Client: The target is 4-hydroxyphenylacetate 3-monooxygenase from Actinomycetes; the sequence given may be one domain of it.

Target: MSTTATRLRLSTADGAEVEVAPTHLVVAGYTGRDQEAVRHHIDELAAIGVPEPETIPAFYPLDVDRLTTGDEVEVGGSATSGEVEPVLIRANGTYYLTVGSDHTDREMETVGIQLSKAACPKPIATTVIELGDPPALVDWDAIVVRSWVDDELYQEGTLASMLPITQVLAEWDQIGGTGDVALVLFGGTKPLLDGTFRYGRDWRMQLEVPGHAPIELAYTVSVTTPGRSS

Starting nanobody (VHH): QVQLAETGGGLVQPGGARTLSCAASESLGFFLLLGWYRQAPGKPRELVAEITKDGQTRYGDSLKGRFTISRDNAANTVNLQMNNLAPEDTALYYCNAKRLVSDDLVEYWGQGTQVTVSS

The predicted pose of the binder on its target:
Amino acid sequence: MSTTATRLRLSTADGAEVEVAPTHLVVAGYTGRDQEAVRHHIDELAAIGVPEPETIPAFYPLDVDRLTTGDEVEVGGSATSGEVEPVLIRANGTYYLTVGSDHTDREMETVGIQLSKAACPKPIATTVIELGDPPALVDWDAIVVRSWVDDELYQEGTLASMLPITQVLAEWDQIGGTGDVALVLFGGTKPLLDGTFRYGRDWRMQLEVPGHAPIELAYTVSVTTPGRSS
Amino acid sequence: QVQLAETGGGLVQPGGARTLSCAASESLGFFLLLGWYRQAPGKPRELVAEITKDGQTRYGDSLKGRFTISRDNAANTVNLQMNNLAPEDTALYYCNAKRLVSDDLVEYWGQGTQVTVSS
């Protein structure tokens, strides 16, 4: 199988520009900090018929062409929604932190999680914080993530309840065997404030590290009609 | 968001029957588990019946045979047929739906409908 690299132009907060060419895209799930509570939760879901993931955290490798830095996300259905996530980029001998959206087709999710995540592009912000190598973990527990759909607050919370994304990456490297490949990792999301998906058009995501300007991502959703280019 | 609306409550004579209906604002196909619960004054809320996405049912103690849960995908409702009602069945009956939202099982509750069996 041929692998297509996706070229991304990124900017650090001080204005330096970098180009990265990731070949791997991985979305993580079940990344709650209290992993014993996560395992208990998975057992409860299994009792009502939800299959257990192969690993905890769960990992969903996607085609890297699902990444986008554009401001439009084309989808095939009306029941799609975003999820704000911290994003770690490994490339060029260093690591970068930014924000992304795990935009997902919720109708296809009733068929399969891997398929549902593959159905939608994964937008990321182009503003990044360079962490170095080894990555210098910023004050993770104090990082705040937010999302809005159609200008209404949808998610808000600190990453204190989530595994540090460098730990999530370490788990993936152990299981996936990808080593030093250029990779983009989505580190999981916070619960929805209302506990209900919203299928809106205008999405904003924010990741705020203390001492840094907030990293922002905005995109619109458009539904692709068969036989048309948009 | 998800809204559940119960109908069919009211006053029933002992030995009588009643069908409760719960209309959901989203397709029933999005929910892993749909069910009915009840709460009598001063007592904890208890399971009456639940039905899985693939049609498997579970009932509260001593209710199987008298109560039947079903789903009507065309009407987008989950229904509870109650037969041979007794004063002990007097309670506020709630519709419940459970959906996997990302990694979490999220519950949605209706406002409830009162069933009162005369003594």

Consultant: Every structure and every outcome discussed here is computed, not measured in a laboratory.

Client: Numbering each chain sequentially, trial 1 makes the mutation Gly29→Arg in the binder's CDR1. How does it fare?

Consultant: It ranks better than the starting design and becomes the reference. Gly29 only grazes the target's Thr110, whereas Arg29 forms a salt bridge with the target's Glu107. The likely reason is charge: a positive side chain now meets a negative one, where glycine has no side chain to offer.

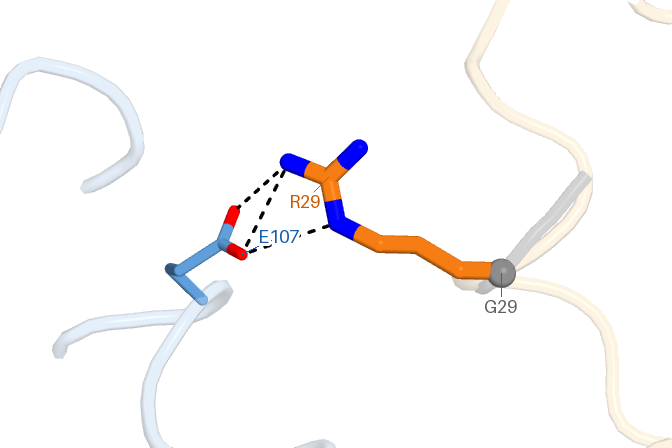
Gly29→Arg, with the old residue in gray, the new side chain in orange and the target's Glu107 in blue. Only one of the repeated predictions is pictured each time, with dashes for its possible hydrogen bonds; the discussion ignores those that don't recur across predictions.

Client: Trial 2 keeps Arg29 and adds Leu100→Lys in CDR3. What happens?

Consultant: This mutation also ranks better, so Lys100 joins the reference. Leu100 rests against the target's Leu45; Lys100 keeps that contact and adds Val50. Elsewhere, the binder's Asp103 loses the hydrogen bond its backbone makes to the target's His41. A lysine among nonpolar neighbours is not an obvious gain, and these contacts don't fully explain it.

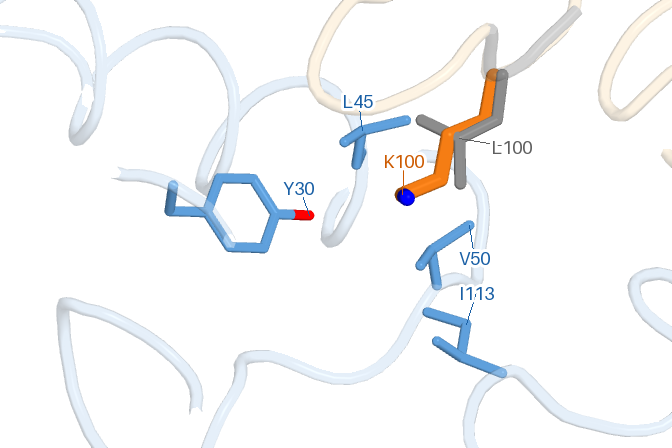
Leu100→Lys, with the target's Tyr30, Leu45, Val50 and Ile113.

Client: In trial 3, Phe30→Leu is tried in CDR1. Does the smaller side chain suit the site?

Consultant: Not in this setting: it ranks worse, and the reference keeps Phe30. Phe30 lies against the target's Glu107 and Thr110, while Leu30 touches only Glu107. The smaller side chain probably covers less of the target here.

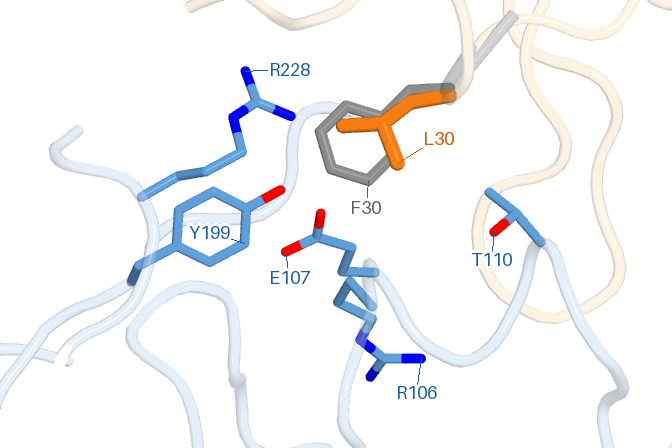
Phe30→Leu, with the target's Arg106, Glu107, Thr110, Tyr199 and Arg228.

Client: Trial 4 combines Phe30→Leu with two CDR3 mutations, Ser102→Leu and Asp103→Glu. Where does that land?

Consultant: About level with the reference, which therefore stays unchanged. Leu30 again loses Thr110. Ser102 gives up a hydrogen bond to the target's Glu83, but Leu102 gains broad contact with Glu83, Thr189, Pro191, Leu192 and Phe197. Glu103 keeps what Asp103 has: contact with the target's Tyr30 and a side-chain hydrogen bond to that residue's backbone. Perhaps the CDR3 pair offsets the cost of Leu30, though the trial can't say which of the two would do so.

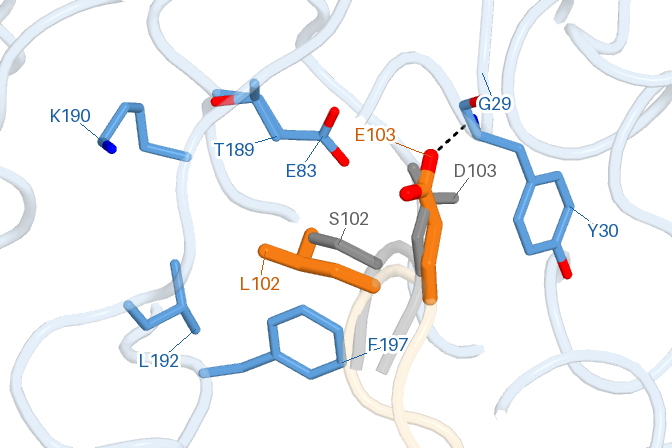
Ser102→Leu and Asp103→Glu, with the target's Gly29, Tyr30, Glu83, Thr189, Lys190, Leu192 and Phe197.

Client: Trial 5 places a large aromatic in CDR3, with Val106→Tyr. What is its effect?

Consultant: It is expected to reduce affinity, so Val106 remains. Valine and tyrosine both sit against the target's Gly195, so the listed contacts don't explain the drop. Tyrosine's extra bulk may fit poorly, but that is only a possibility.

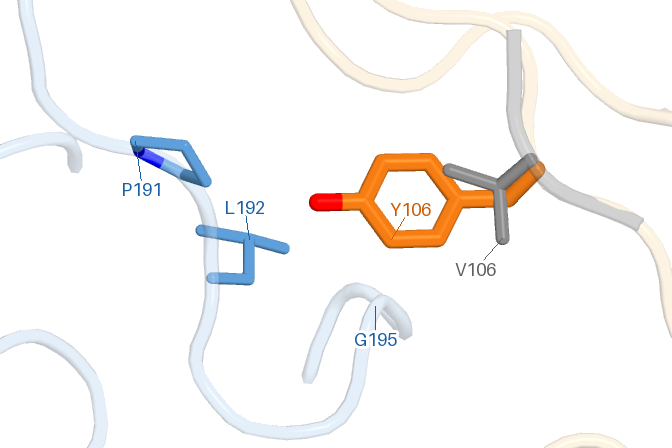
Val106→Tyr, with the target's Pro191, Leu192 and Gly195.

Client: Trial 6 returns to Ser102→Leu and Asp103→Glu, this time with Leu105→Ala and with Phe30 left in place. What do the predictions say?

Consultant: The combination ranks better, and all three mutations enter the reference. Leu102 again swaps a hydrogen bond to Glu83 for wide, largely nonpolar contact, and Glu103 holds on to Tyr30. Residue 105 trades the target's Ile48 for Glu44 while keeping Leu45. Phe30 shifts too, leaving Thr110 for Ala79 and Arg106. The added nonpolar contact at 102 is a plausible contributor, but the three mutations aren't separated.

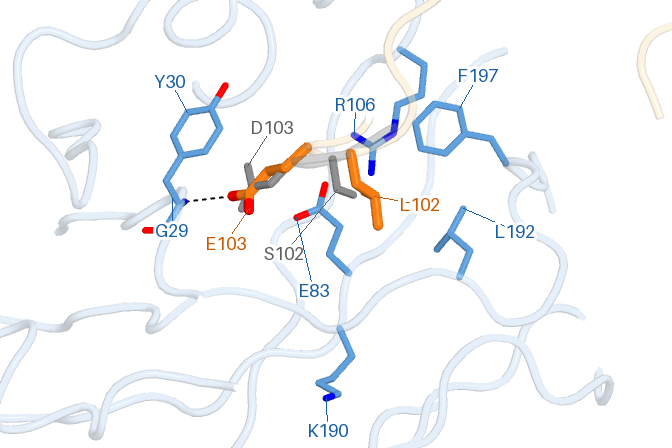
Ser102→Leu and Asp103→Glu, with the target's Gly29, Tyr30, Glu83, Arg106, Lys190, Leu192 and Phe197.

Client: Trial 7 changes Arg29→Asn, Phe30→Tyr and Glu103→Asp together. Is that an improvement?

Consultant: No, it ranks worse, and none of the three is kept. Arg29 has a salt bridge with the target's Glu107; Asn29 merely brushes Thr110. Tyr30 loses Arg106, and Asp103 still touches Tyr30 of the target but without the hydrogen bond to its backbone. Losing the charge pairing at 29 may well matter, though the blame can't be divided.

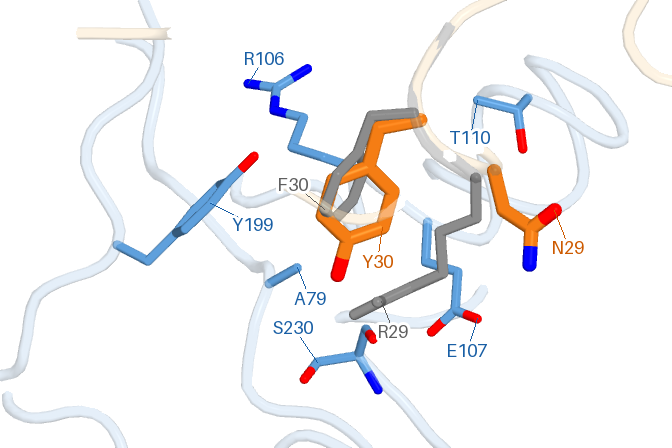
Arg29→Asn and Phe30→Tyr, with the target's Ala79, Arg106, Glu107, Thr110, Tyr199 and Ser230.

Client: In trial 8, Phe30→Leu comes back, now alongside Leu33→Ile in CDR1 and Asp104→Glu in CDR3. Does the new background change the answer?

Consultant: This set ranks better, and all three mutations are carried forward. Leu30 now keeps Ala79, Arg106 and Glu107 and adds the target's Tyr199. Ile33 stays against Ile48. Glu104 contacts His41, although the hydrogen bond Asp104 makes there is gone. The binder's Glu26 also gains a hydrogen bond to Tyr199. One reading is that Phe30 has already left Thr110 in this reference, so leucine no longer gives that contact up; still, no single mutation can claim the gain.

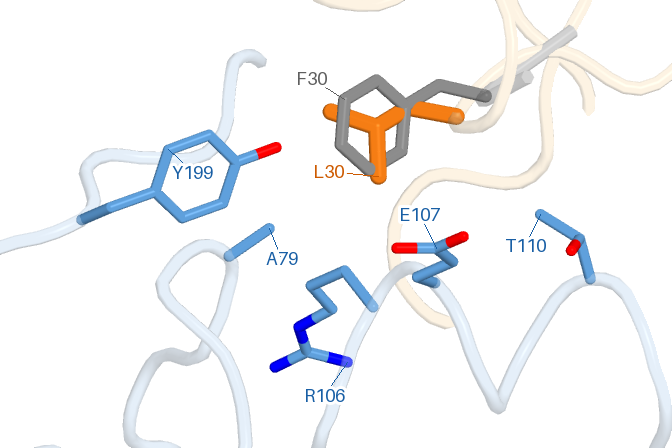
Phe30→Leu, with the target's Ala79, Arg106, Glu107, Thr110 and Tyr199.

Client: Trial 9 tests position 29 alone, with Arg29→Leu. How much does it matter?

Consultant: A great deal: the design ranks far worse, and Arg29 stays. Arginine lies against the target's Glu107, while Leu29 has no lasting contact with the target. An uncharged side chain can't pair with Glu107, which probably accounts for part of the loss.

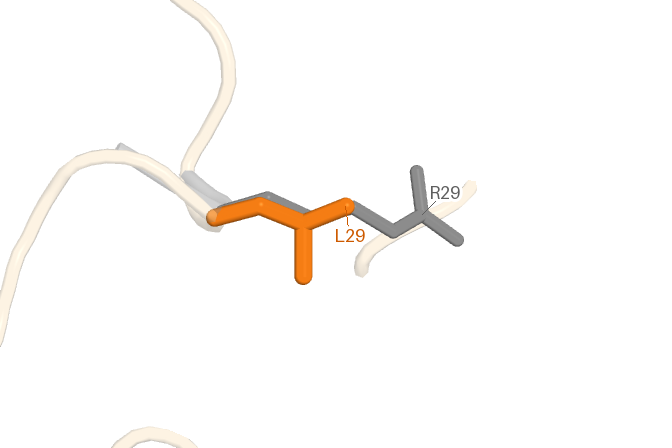
Arg29→Leu, with the old binder laid onto the new pose; no target residue is close enough to be drawn.

Client: Trial 10 alters three CDR3 residues: Arg99→Thr, Glu104→Leu and Tyr108→His. What is the result?

Consultant: It ranks far worse, and the reference doesn't change. Before the mutations, Arg99 contacts the target's Phe197 and hydrogen-bonds to Tyr199, Glu104 touches His41, and Tyr108 only skims Gly195 and Thr196. Afterwards the binder can't be placed reliably, so there are no new contacts to interpret. Losing two charged side chains may contribute, but their effects aren't separated.

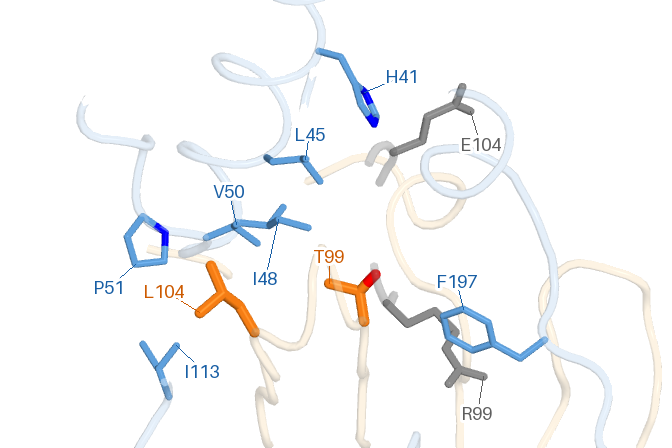
Arg99→Thr and Glu104→Leu, with the target's His41, Leu45, Ile48, Val50, Pro51, Ile113 and Phe197.

Client: Trial 11 isolates one of those positions with Glu104→Gly. Is it important by itself?

Consultant: Yes. This single mutation ranks far worse, so Glu104 is retained. The binder is predicted to sit differently on the target, and Gly104 lies loosely near Leu192, Gly195 and Phe197 instead of against His41. Glycine removes both the charge and the bulk of glutamate, so either could be behind the loss.

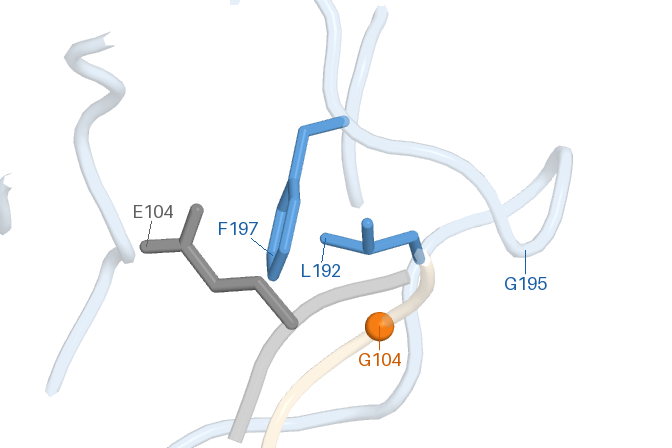
Glu104→Gly, with the old binder laid onto the new pose and the target's Leu192, Gly195 and Phe197.

Client: Trial 12 puts a charge in CDR1, with Leu30→Lys. Does the target accept it?

Consultant: Poorly: it ranks worse, and Leu30 remains. Leu30 touches Ala79, Arg106, Glu107 and Tyr199, but Lys30 has only loose contact with Ala79, Thr110 and Tyr199. Arg29 also loses Glu107, and Glu26 its hydrogen bond to Tyr199. A positive side chain near the target's Arg106 is probably unwelcome.

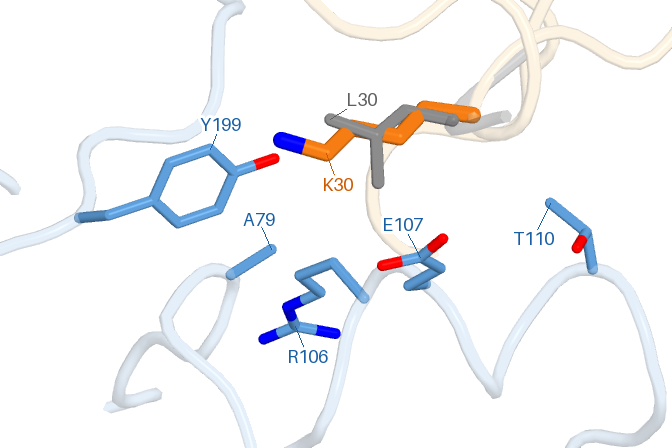
Leu30→Lys, with the target's Ala79, Arg106, Glu107, Thr110 and Tyr199.

Client: Trial 13 makes a similar test in CDR3: Ala105→Lys. What follows?

Consultant: Predicted affinity falls sharply; the mutation ranks far worse and is dropped. Ala105 fits against Glu44, Leu45 and Ile48, while Lys105 keeps only Ile48. The CDR1 contacts from Glu26 to Tyr199 and from Arg29 to Glu107 disappear as well. A long, charged side chain seems ill suited to a spot that a small nonpolar one fills.

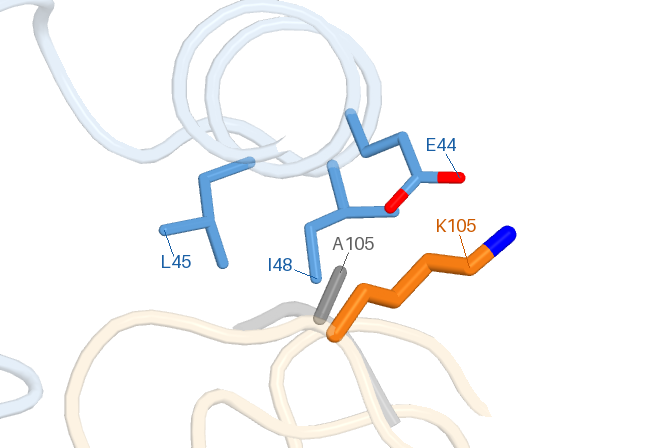
Ala105→Lys, with the target's Glu44, Leu45 and Ile48.

Client: Trial 14 moves to CDR2 with Lys53→Asn. Does that shift the ranking?

Consultant: Hardly: it ranks about the same, and the reference keeps Lys53. Lysine contacts and hydrogen-bonds to the target's Thr110. Asparagine keeps a hydrogen bond to that residue and adds one to its backbone. Both side chains are polar, which may be why they're interchangeable here.

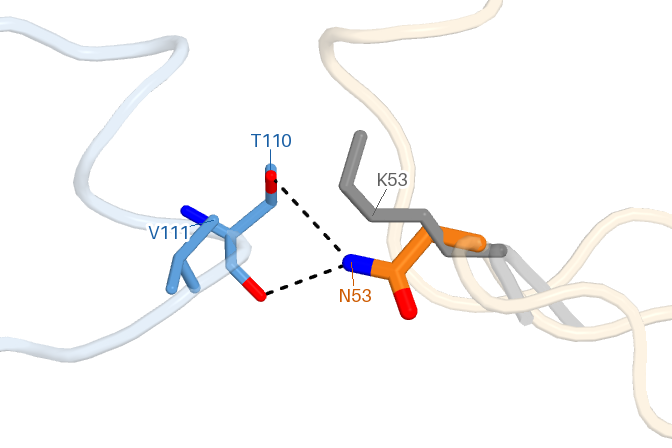
Lys53→Asn, with the target's Thr110 and Val111.

Client: Trial 15 joins Leu32→Gly in CDR1 to Val101→His and Glu104→Ser in CDR3. How does the trio do?

Consultant: It ranks far worse, leaving the reference as it is. Leu32 contacts Ile48 and Thr110, Val101 contacts Phe197, and Glu104 contacts His41; with all three replaced, no dependable placement is predicted. Trial 11 suggests that losing Glu104 could be enough to do harm, but this trial doesn't isolate the cause.

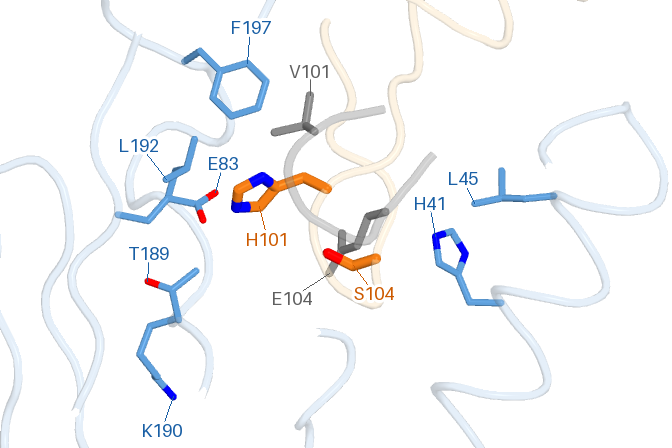
Val101→His and Glu104→Ser, with the target's His41, Leu45, Glu83, Thr189, Lys190, Leu192 and Phe197.

Client: Trial 16 is Tyr108→Gln, near the end of CDR3. Is the tyrosine needed?

Consultant: Apparently not: the outcome is nearly unchanged, and Tyr108 simply stays. It grazes only Gly195 and Thr196, and Gln108 has no steady contact at all. With so little contact at stake, a neutral result makes sense.

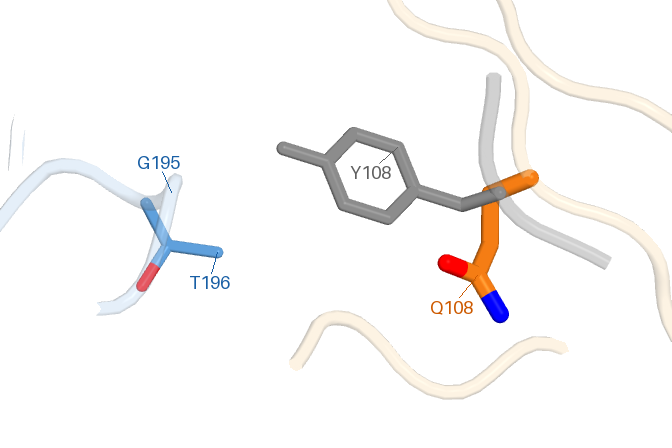
Tyr108→Gln, with the target's Gly195 and Thr196.

Client: Which design is the overall best, then?

Consultant: The reference set in trial 8, which ranks far better than the starting design.

Final nanobody: QVQLAETGGGLVQPGGARTLSCAASESLRLFLILGWYRQAPGKPRELVAEITKDGQTRYGDSLKGRFTISRDNAANTVNLQMNNLAPEDTALYYCNAKRKVLEEAVEYWGQGTQVTVSS

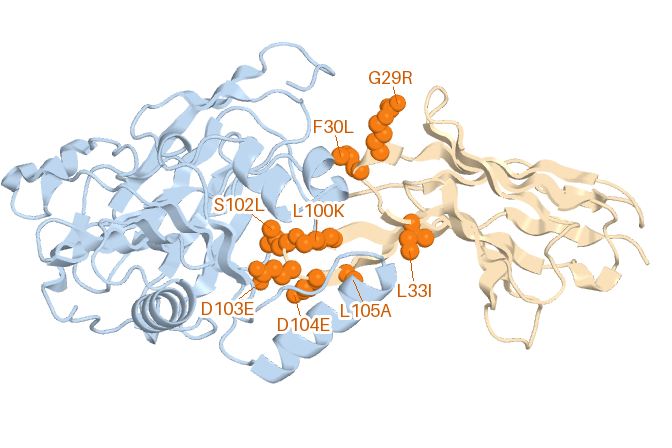
The whole final complex, target pale blue and binder pale orange, with side chains that differ from the start as orange spheres.

Client: What does this target want from a binder?

Consultant: The predictions favor a positive side chain at 29, facing the target's Glu107; arginine is preferred to glycine or leucine. At 30 they favor a nonpolar residue over lysine, but the choice between phenylalanine and leucine depends on the rest of the design. Position 104 favors glutamate near His41, and glycine there is to be avoided. Position 105 suits small, nonpolar alanine better than lysine.

Lys100 is also favored, and in the final model it forms a salt bridge with the target's Glu109. Leu102, with its broad contact around Leu192 and Phe197, and Glu103, bonded to Tyr30's backbone, look promising, but they are only tested in combinations. So are changes to Leu32, Arg99 and Val101, which are best left alone until tested singly. Avoid tyrosine at 106. Positions 53 and 108 leave more freedom: asparagine and glutamine, respectively, are predicted to do about as well as the residues already there.